# Fitting a nanobody to the helices of a Sel1 repeat protein

An arginine stands out on the helical face of our target, a Sel1 repeat protein from Acidovorax sp. Leaf78. It lies between a pair of glutamates and a hydrophobic strip of valines and leucines.

Target sequence: MMNLGFFYDEGLGTPASKHLAKIWYRKARHAGDFVASNNLAILFRERHAHRSSFHWFRKAALDGDGDAWVELAKCHLKGSGTSLSAARARECLRRAMRSRFITPAGREEAQALLRVQGVLQSLRYRRS

Starting nanobody: QVQLVESGGGLVQAGGSLRLSCAASGYTSGIALIGWYRQAPGKERELVAGIVAIIDKAYYADSVKGRFTISRDNAKNTVYLQMNSLKPEDTAVYYCAALLYKEPGPLYWGQGTQVTVSS

The two are predicted to dock like this:
């Protein structure tokens, strides 16, 4: 079920394939649609395809996956697949905290990373 | 609960090196950040270096960049601060500190270890 949406949303198919992927994403929202996009993002991360990994985490996050917002924040904090940005990381963490679709573990990570950013501010860790 | 035990402080000549160790134990929720603060006489305690464990990334104060290296050995639950090219202004009590995932409260602190750099 979720693997089918993953397959269609890879961006390699025809317009009909993209249309079917959209339909499958809507159905997957009731069956755990966060798995499809997050699994793809993780697969690309394992292959060191950091731009693609970031793209799929972003798609999951924009679809309302709070755990994906936490993963985007990590990407911004280490410059993985995107430019290093403490400000964008903080915004991602705030969105994670407001999300209705976040695991307890993801919420704990978001809270911890927000506190970490508060501690790191004393280092003036980036120039302006 | 959380215990942080520092070692490796001492007296060293300017230009020399020291390696500080911090053994961490007693945590149940995992560490979000672990690092080193220092406090020179009459000054405020300042963050020197830290590792954000979740992303395994080290951060440094500008005053120590290029001279100090923070690292960790997860098998020993130990964090290290390698201090090279030491200067008299690095003289301070160095504290290991940790921030846990579930604790909304303050940093946990070690007892501190004295580092004295003579000219």
């Amino acid at each position: 079920m979720m693997n089918l949406g993953f397959f269609y949303d890879e961006g390699l198919g025809t317009p009909a394939s993209k249309h079917l992927a959209k339909i499958w994403y809507r159905k997957a929202r009731h069956a755990g649609d966060f798995v499809a996009s997050n699994n793809l993002a993780i697969l690309f991360r394992e292959r060191h395809a950091h731009r693609s990994s970031f793209h799929w985490f972003r798609k999951a996050a924009l679809d309302g996956d709070g755990d994906a917002w936490v993963e985007l924040a990590k990407c911004h904090l280490k410059g993985s697949g995107t430019s290093l940005s403490a400000a964008r990381a903080r915004e991602c963490l705030r969105r994670a905290m407001r999300s209705r679709f976040i695991t307890p573990a993801g919420r704990e990570e978001a809270q911890a990373l927000l506190r970490v950013q508060g501690v790191l501010q004393s280092l003036r860790y980036r120039r302006s | 609960q959380v215990q942080l035990v520092e070692s490796g402080g001492g007296l060293v000549q300017a230009g020399g090196s020291l390696r500080l160790s911090c053994a961490a134990s007693g945590y149940t929720s995992g560490i979000a950040l672990i690092g080193w603060y220092r406090q020179a006489p009459g000054k405020e305690r300042e963050l020197v270096a830290g590792i954000v464990a979740i992303i395994d990334k080290a951060y440094y104060a500008d005053s120590v960049k290029g001279r100090f290296t923070i690292s960790r050995d997860n098998a020993k639950n130990t964090v290290y601060l390698q201090m090279n090219s030491l200067k008299p202004e690095d003289t301070a009590v160095y504290y290991c500190a940790a921030l846990l995932y579930k604790e909304p409260g303050p940093l946990y602190w070690g007892q501190g270890t004295q580092v004295t750099v003579s000219s």

Numbering runs sequentially along each chain, without an antibody scheme. Every structure and binding effect here is computed, and none is measured.

At the start, that arginine, R115, hydrogen-bonds to the backbone of the binder's CDR3, whose K102 pairs with target E108. Binder L33, L47, V52 and L99 cover the strip of target V116, V119, L120 and L123, while CDR2 also reaches target K74, L77 and K78.

## Design 1: I55Q + Y59L

Predicted affinity after I55Q + Y59L is greatly reduced. In the starting CDR2, I55 lies against target K74, L77 and K78, while Y59 meets target L120 and hydrogen-bonds to the L77 backbone. Glutamine adds polarity and leucine lacks the hydroxyl, but the variant cannot be placed reliably, and either edit could be responsible.

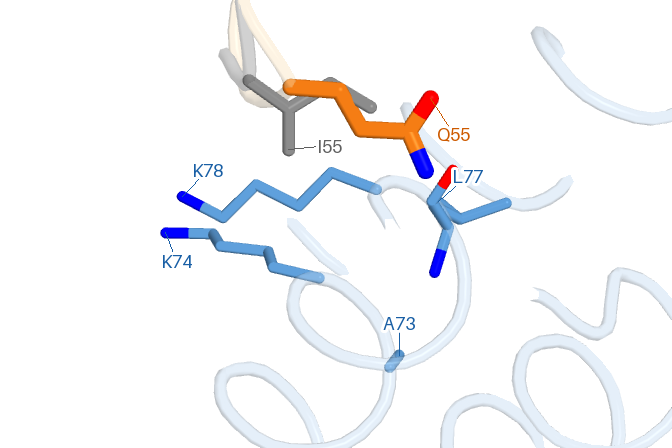
I55Q laid onto the earlier pose, with the old side chain gray, the new one orange and target K74, L77 and K78 blue. In every panel, a dashed line is a polar contact in that particular model; the discussion ignores those that don't recur across predictions.

## Design 2: I54Y + L99N

Swapping in I54Y + L99N is expected to leave a much weaker binder. I54 in CDR2 normally rests on target K74 and L113, and L99 in CDR3 on target R115 and V116. No dependable pose emerges, so crowding by tyrosine and lost hydrophobic cover with asparagine are only possibilities.

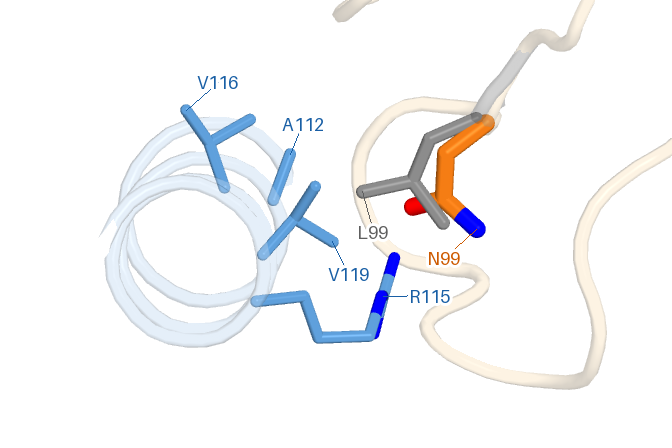
L99N overlaid on the earlier pose, near target R115, V116 and V119.

## Design 3: I55K

Once I55K is introduced, the modelled interaction weakens sharply, and the docking becomes uncertain. Isoleucine offers a nonpolar surface to target K74, L77 and K78. Lysine probably suffers by bringing a positive charge between two others.

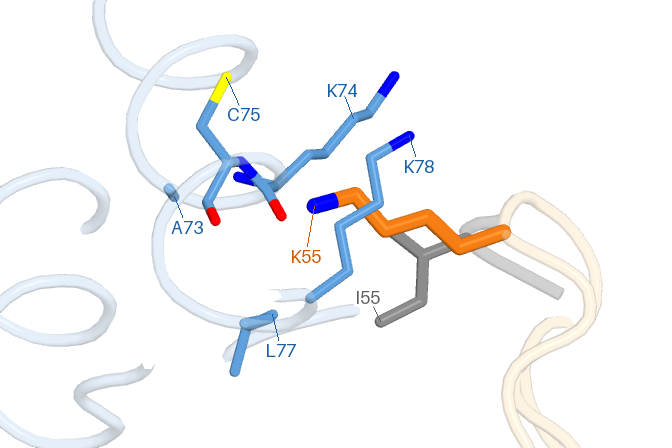
I55K overlaid on the earlier pose, beside target K74, L77 and K78.

## Design 4: L33V + Y59S

Computed affinity falls steeply after L33V + Y59S. L33 in CDR1 spans target V116, V119 and L120, and binder Y59 shares that last contact. Shortening both plausibly uncovers the hydrophobic strip, though there is no trustworthy pose to confirm it.

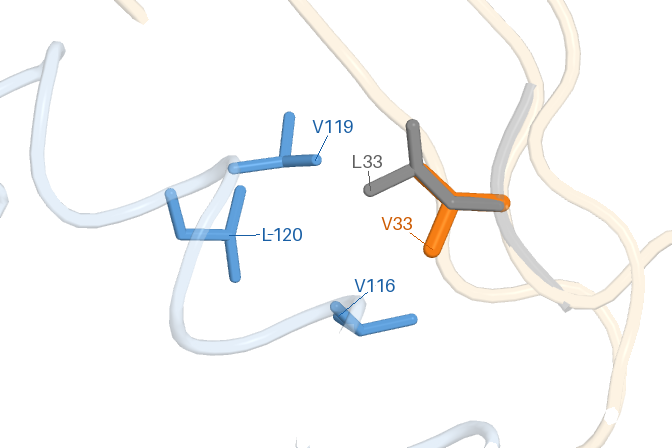
L33V overlaid on the earlier pose, facing target V116, V119 and L120.

## Design 5: Y101P

Swapping in Y101P is predicted to leave an about equally good binder. This CDR3 residue gives up its packing against target A112 but keeps its backbone hydrogen bond to target R115, suggesting that the aromatic ring is dispensable. The starting sequence remains the best design so far.

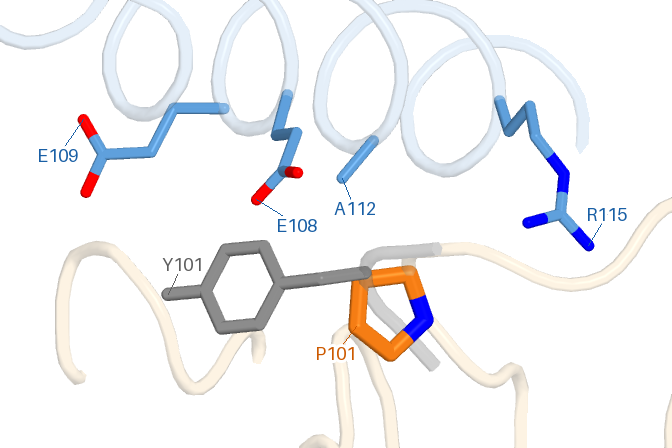
Y101P beside target E108, A112 and R115.

## Design 6: I54L

With I54L in place, the modelled interaction strengthens. The side chain stays on target L113 and trades target K74 for E109. Moving the branch one carbon outward may let the same hydrophobic volume sit more comfortably against the helix. I54L is carried forward.

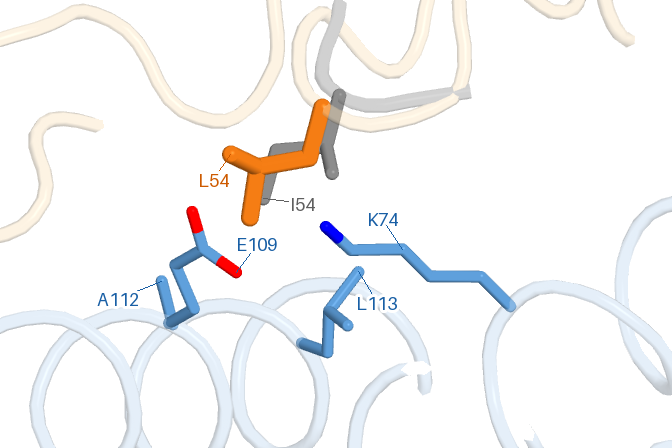
I54L among target K74, E109 and L113.

## Design 7: V52R + Y101T

Predicted affinity after V52R + Y101T is far lower. V52 in CDR2 sits on target V116, an awkward place for a long, charged side chain, while threonine replaces the ring against target A112. I suspect the arginine, but the edits are not separated and no clear pose results.

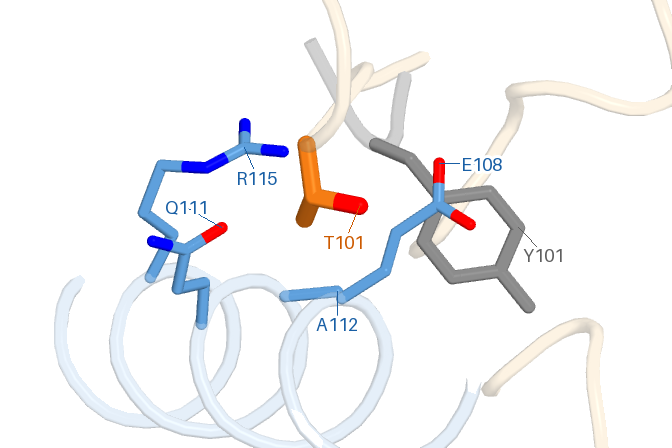
Y101T overlaid on the earlier pose, near target A112 and R115.

## Design 8: Y101P + P106G

Swapping in Y101P + P106G is expected to give a stronger binder. P101 keeps both the packing against target A112 and the backbone bond to R115. G106 grazes that arginine, where P106 had no stable contact, and binder L100 loses its backbone bond to it.

Relocating a proline may help CDR3 settle. Y101P alone was neutral, but that was before I54L, and P106G is untested alone. Both edits are carried forward.

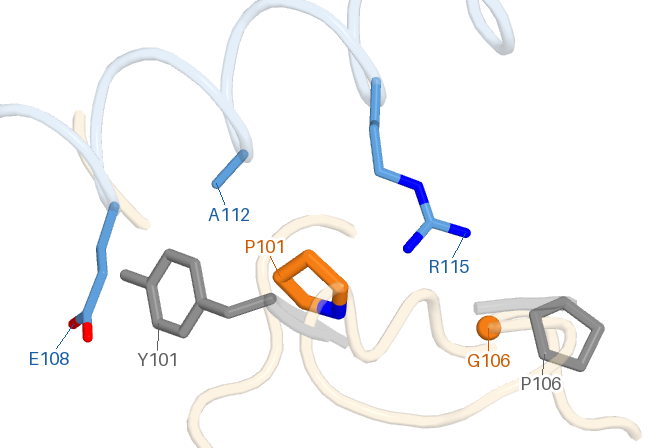
Y101P + P106G with target E108, A112 and R115.

## Design 9: Y59R

Once Y59R is introduced, the computed interaction weakens greatly. Arginine still reaches target L120, while across the interface binder P101 loses its backbone bond to target R115. A charged chain is presumably a poor substitute for an aromatic face against leucine, even when contact survives.

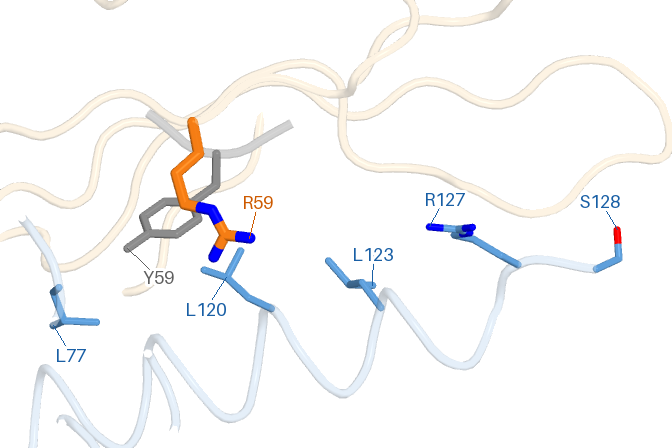
Y59R near target L77, L120 and L123.

## Design 10: L100W + K102N

Predicted affinity is reduced after L100W + K102N. Tryptophan only brushes target R115, as leucine did. Asparagine gives up the lysine's packing and salt bridge with target E108 for glancing contacts with Q111 and R115. Either the lost charge pair or the extra bulk in CDR3 could matter.

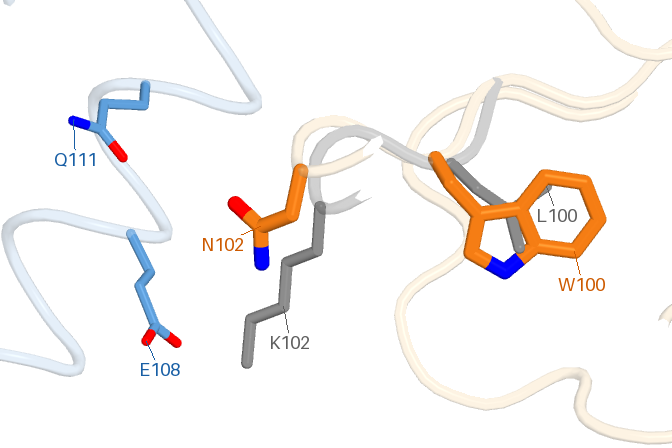
L100W + K102N with target E108 and Q111.

## Design 11: A53R + E103N

Swapping in A53R + E103N yields a stronger predicted binder. Neither new residue holds a steady contact, and E103 had only been skimming target R115. Elsewhere, binder L33 gains packing against target V116 and L120, and framework E46 forms a salt bridge with target R126. The benefit looks indirect and cannot be assigned to either edit. Both join the best design so far.

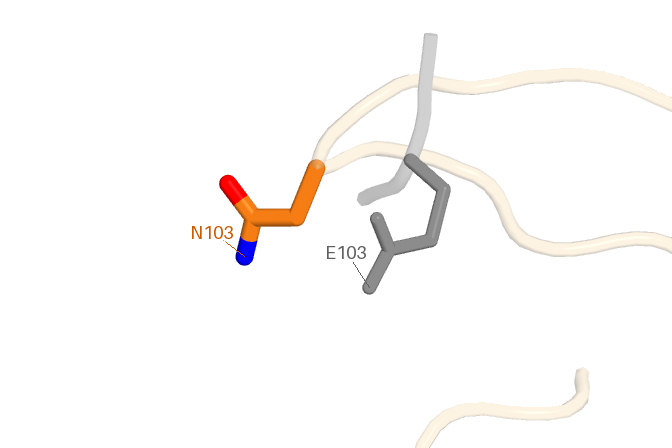
E103N, with no target residue close enough to draw.

## Design 12: A32V + I55V

With A32V + I55V introduced, the modelled interaction weakens. V32 in CDR1 makes fuller contact with target A112 and V116, but V55 no longer reaches target K78. Binder K57 shifts onto that lysine, and binder Y59 takes over its hydrogen bond to the target L77 backbone. The added CDR1 packing may not repay the disturbance in CDR2.

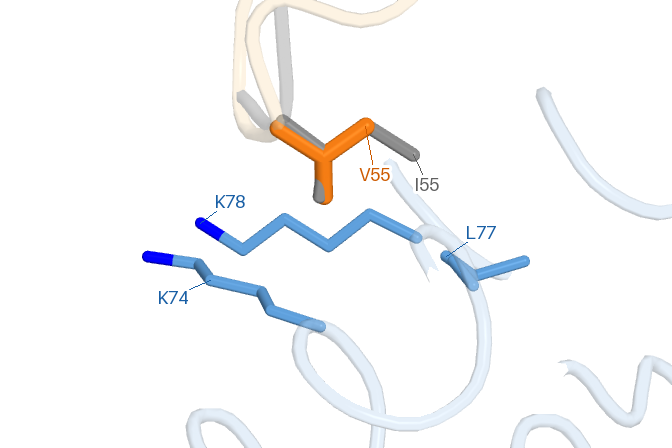
I55V against target K74, L77 and K78.

## Design 13: K57L

Computed affinity drops heavily after K57L. This CDR2 lysine hydrogen-bonds to the backbone of target L77, which a leucine side chain cannot do, and only a faint contact remains. Binder L33 also leaves target V116, although P101 gains packing against target R115. The lysine probably helps to seat CDR2.

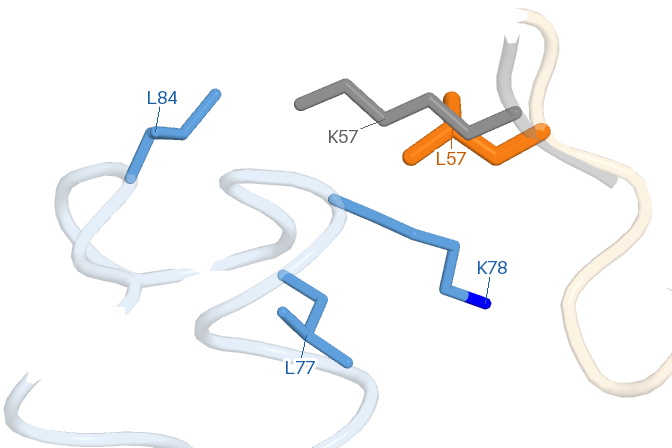
K57L near target L77, K78 and L84.

## Design 14: K102T

Swapping in K102T is expected to leave binding about as good as before. The salt bridge to target E108 disappears, and binder L33 slides from target L120 to V119. That bridge seems to be worth little, which makes its loss a doubtful explanation for design 10. The edit is not kept.

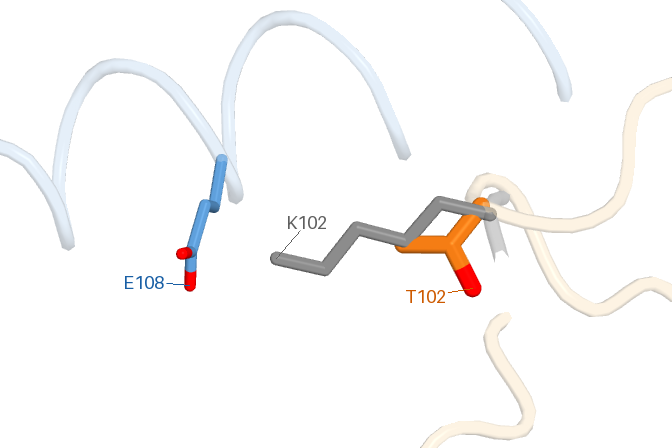
K102T beside target E108.

## Design 15: P101F + G105Y

Once P101F + G105Y is introduced, the predicted interaction weakens severely. F101 keeps target A112, adds E108 and makes a backbone bond to R115, while Y105 loses glycine's light touch on that arginine. Binder L33 trades target V116 and L120 for V119, which binder L99 releases. A bulkier CDR3 may disturb the fit along the strip.

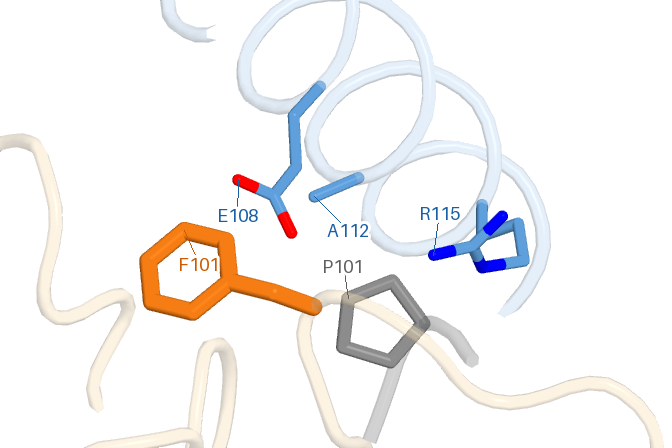
P101F with target E108, A112 and R115.

## Design 16: L54F + Y59G

Modelled affinity after L54F + Y59G is much reduced, and no convincing pose remains. Phenylalanine may be too large for leucine's place against target E109 and L113, while glycine removes the side chain covering target L120. Their shares of the loss are unknown.

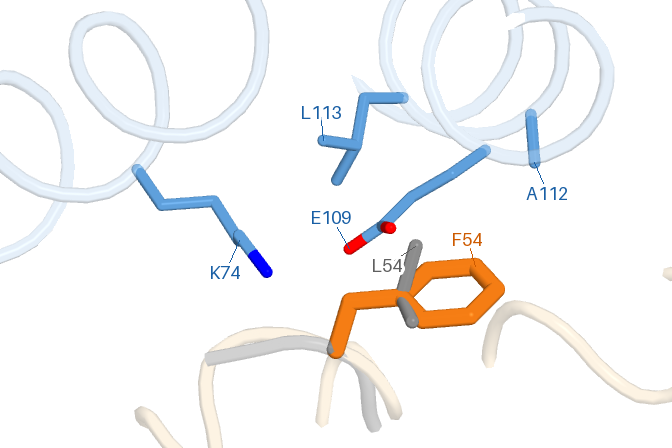
L54F overlaid on the earlier pose, near target K74, E109 and L113.

## Design 17: K57F + P101N

Swapping in K57F + P101N gives a weaker predicted binder. F57 leans on target K78 and loses the L77 backbone bond, which binder Y59 picks up. N101 keeps target A112 and adds a backbone bond to R115, while binder L33 moves from target V116 to V119. The losses echo K57L, though either edit may contribute.

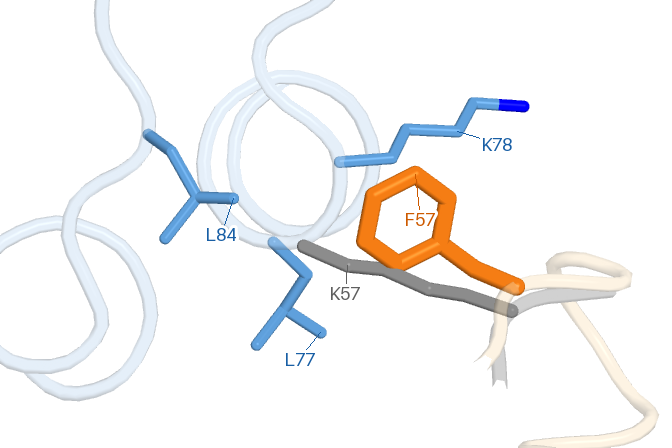
K57F near target L77, K78 and L84.

## Design 18: L54I + P101Y

With L54I + P101Y restoring two starting residues, the computed interaction weakens greatly. I54 adds target K74, and Y101 adds target E108, E109 and a backbone bond to R115. However, binder K57 loses its bond to target L77, and binder L99 leaves target V119. Extra local contacts apparently come at the expense of the wider fit.

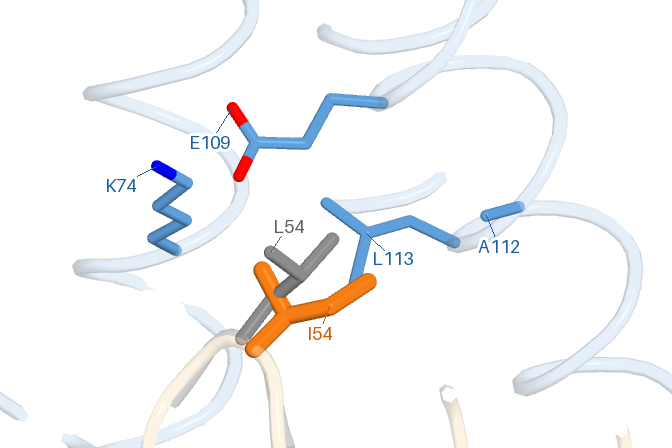
L54I among target K74, E109 and L113.

## The best design and what this target wants

The best overall is design 11, which carries A53R + I54L + Y101P + E103N + P106G. It is predicted to bind far better than the start, with a confidently modelled interface.

Final sequence: QVQLVESGGGLVQAGGSLRLSCAASGYTSGIALIGWYRQAPGKERELVAGIVRLIDKAYYADSVKGRFTISRDNAKNTVYLQMNSLKPEDTAVYYCAALLPKNPGGLYWGQGTQVTVSS

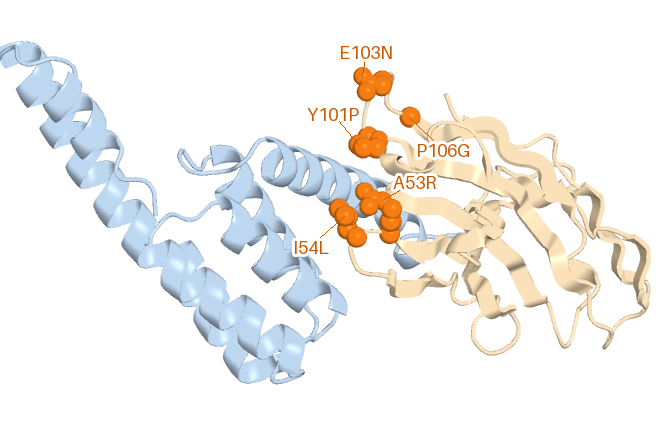
The final complex, with the target pale blue, the binder pale orange and side chains that differ from the start as orange spheres.

The predictions favor hydrophobic cover for the target helix from L113 to L123, supplied by binder L33, L47, V52, L54, Y59 and L99. In CDR2 they prefer leucine at 54, isoleucine at 55 against the target's lysines, a lysine at 57 that bonds to the target L77 backbone, and tyrosine at 59. Every design replacing that tyrosine fares far worse.

In CDR3, they favor a compact proline at 101 against target A112, together with glycine at 106. R53 and N103 help as a pair without steady contacts of their own. Salt bridges from binder E46 to target R126 and binder K102 to target E108 flank the interface, though the first is untested and the second appears dispensable.

The predictions argue against positive charge at binder 55 or 59 and against a nonpolar residue at 57. Less certainly, because the edits come in pairs, they disfavor shrinking the hydrophobic core, making it polar, or adding aromatic bulk at 54 or in CDR3. Extra hydrogen bonds to target R115 do not appear to compensate for a disturbed fit along the hydrophobic strip.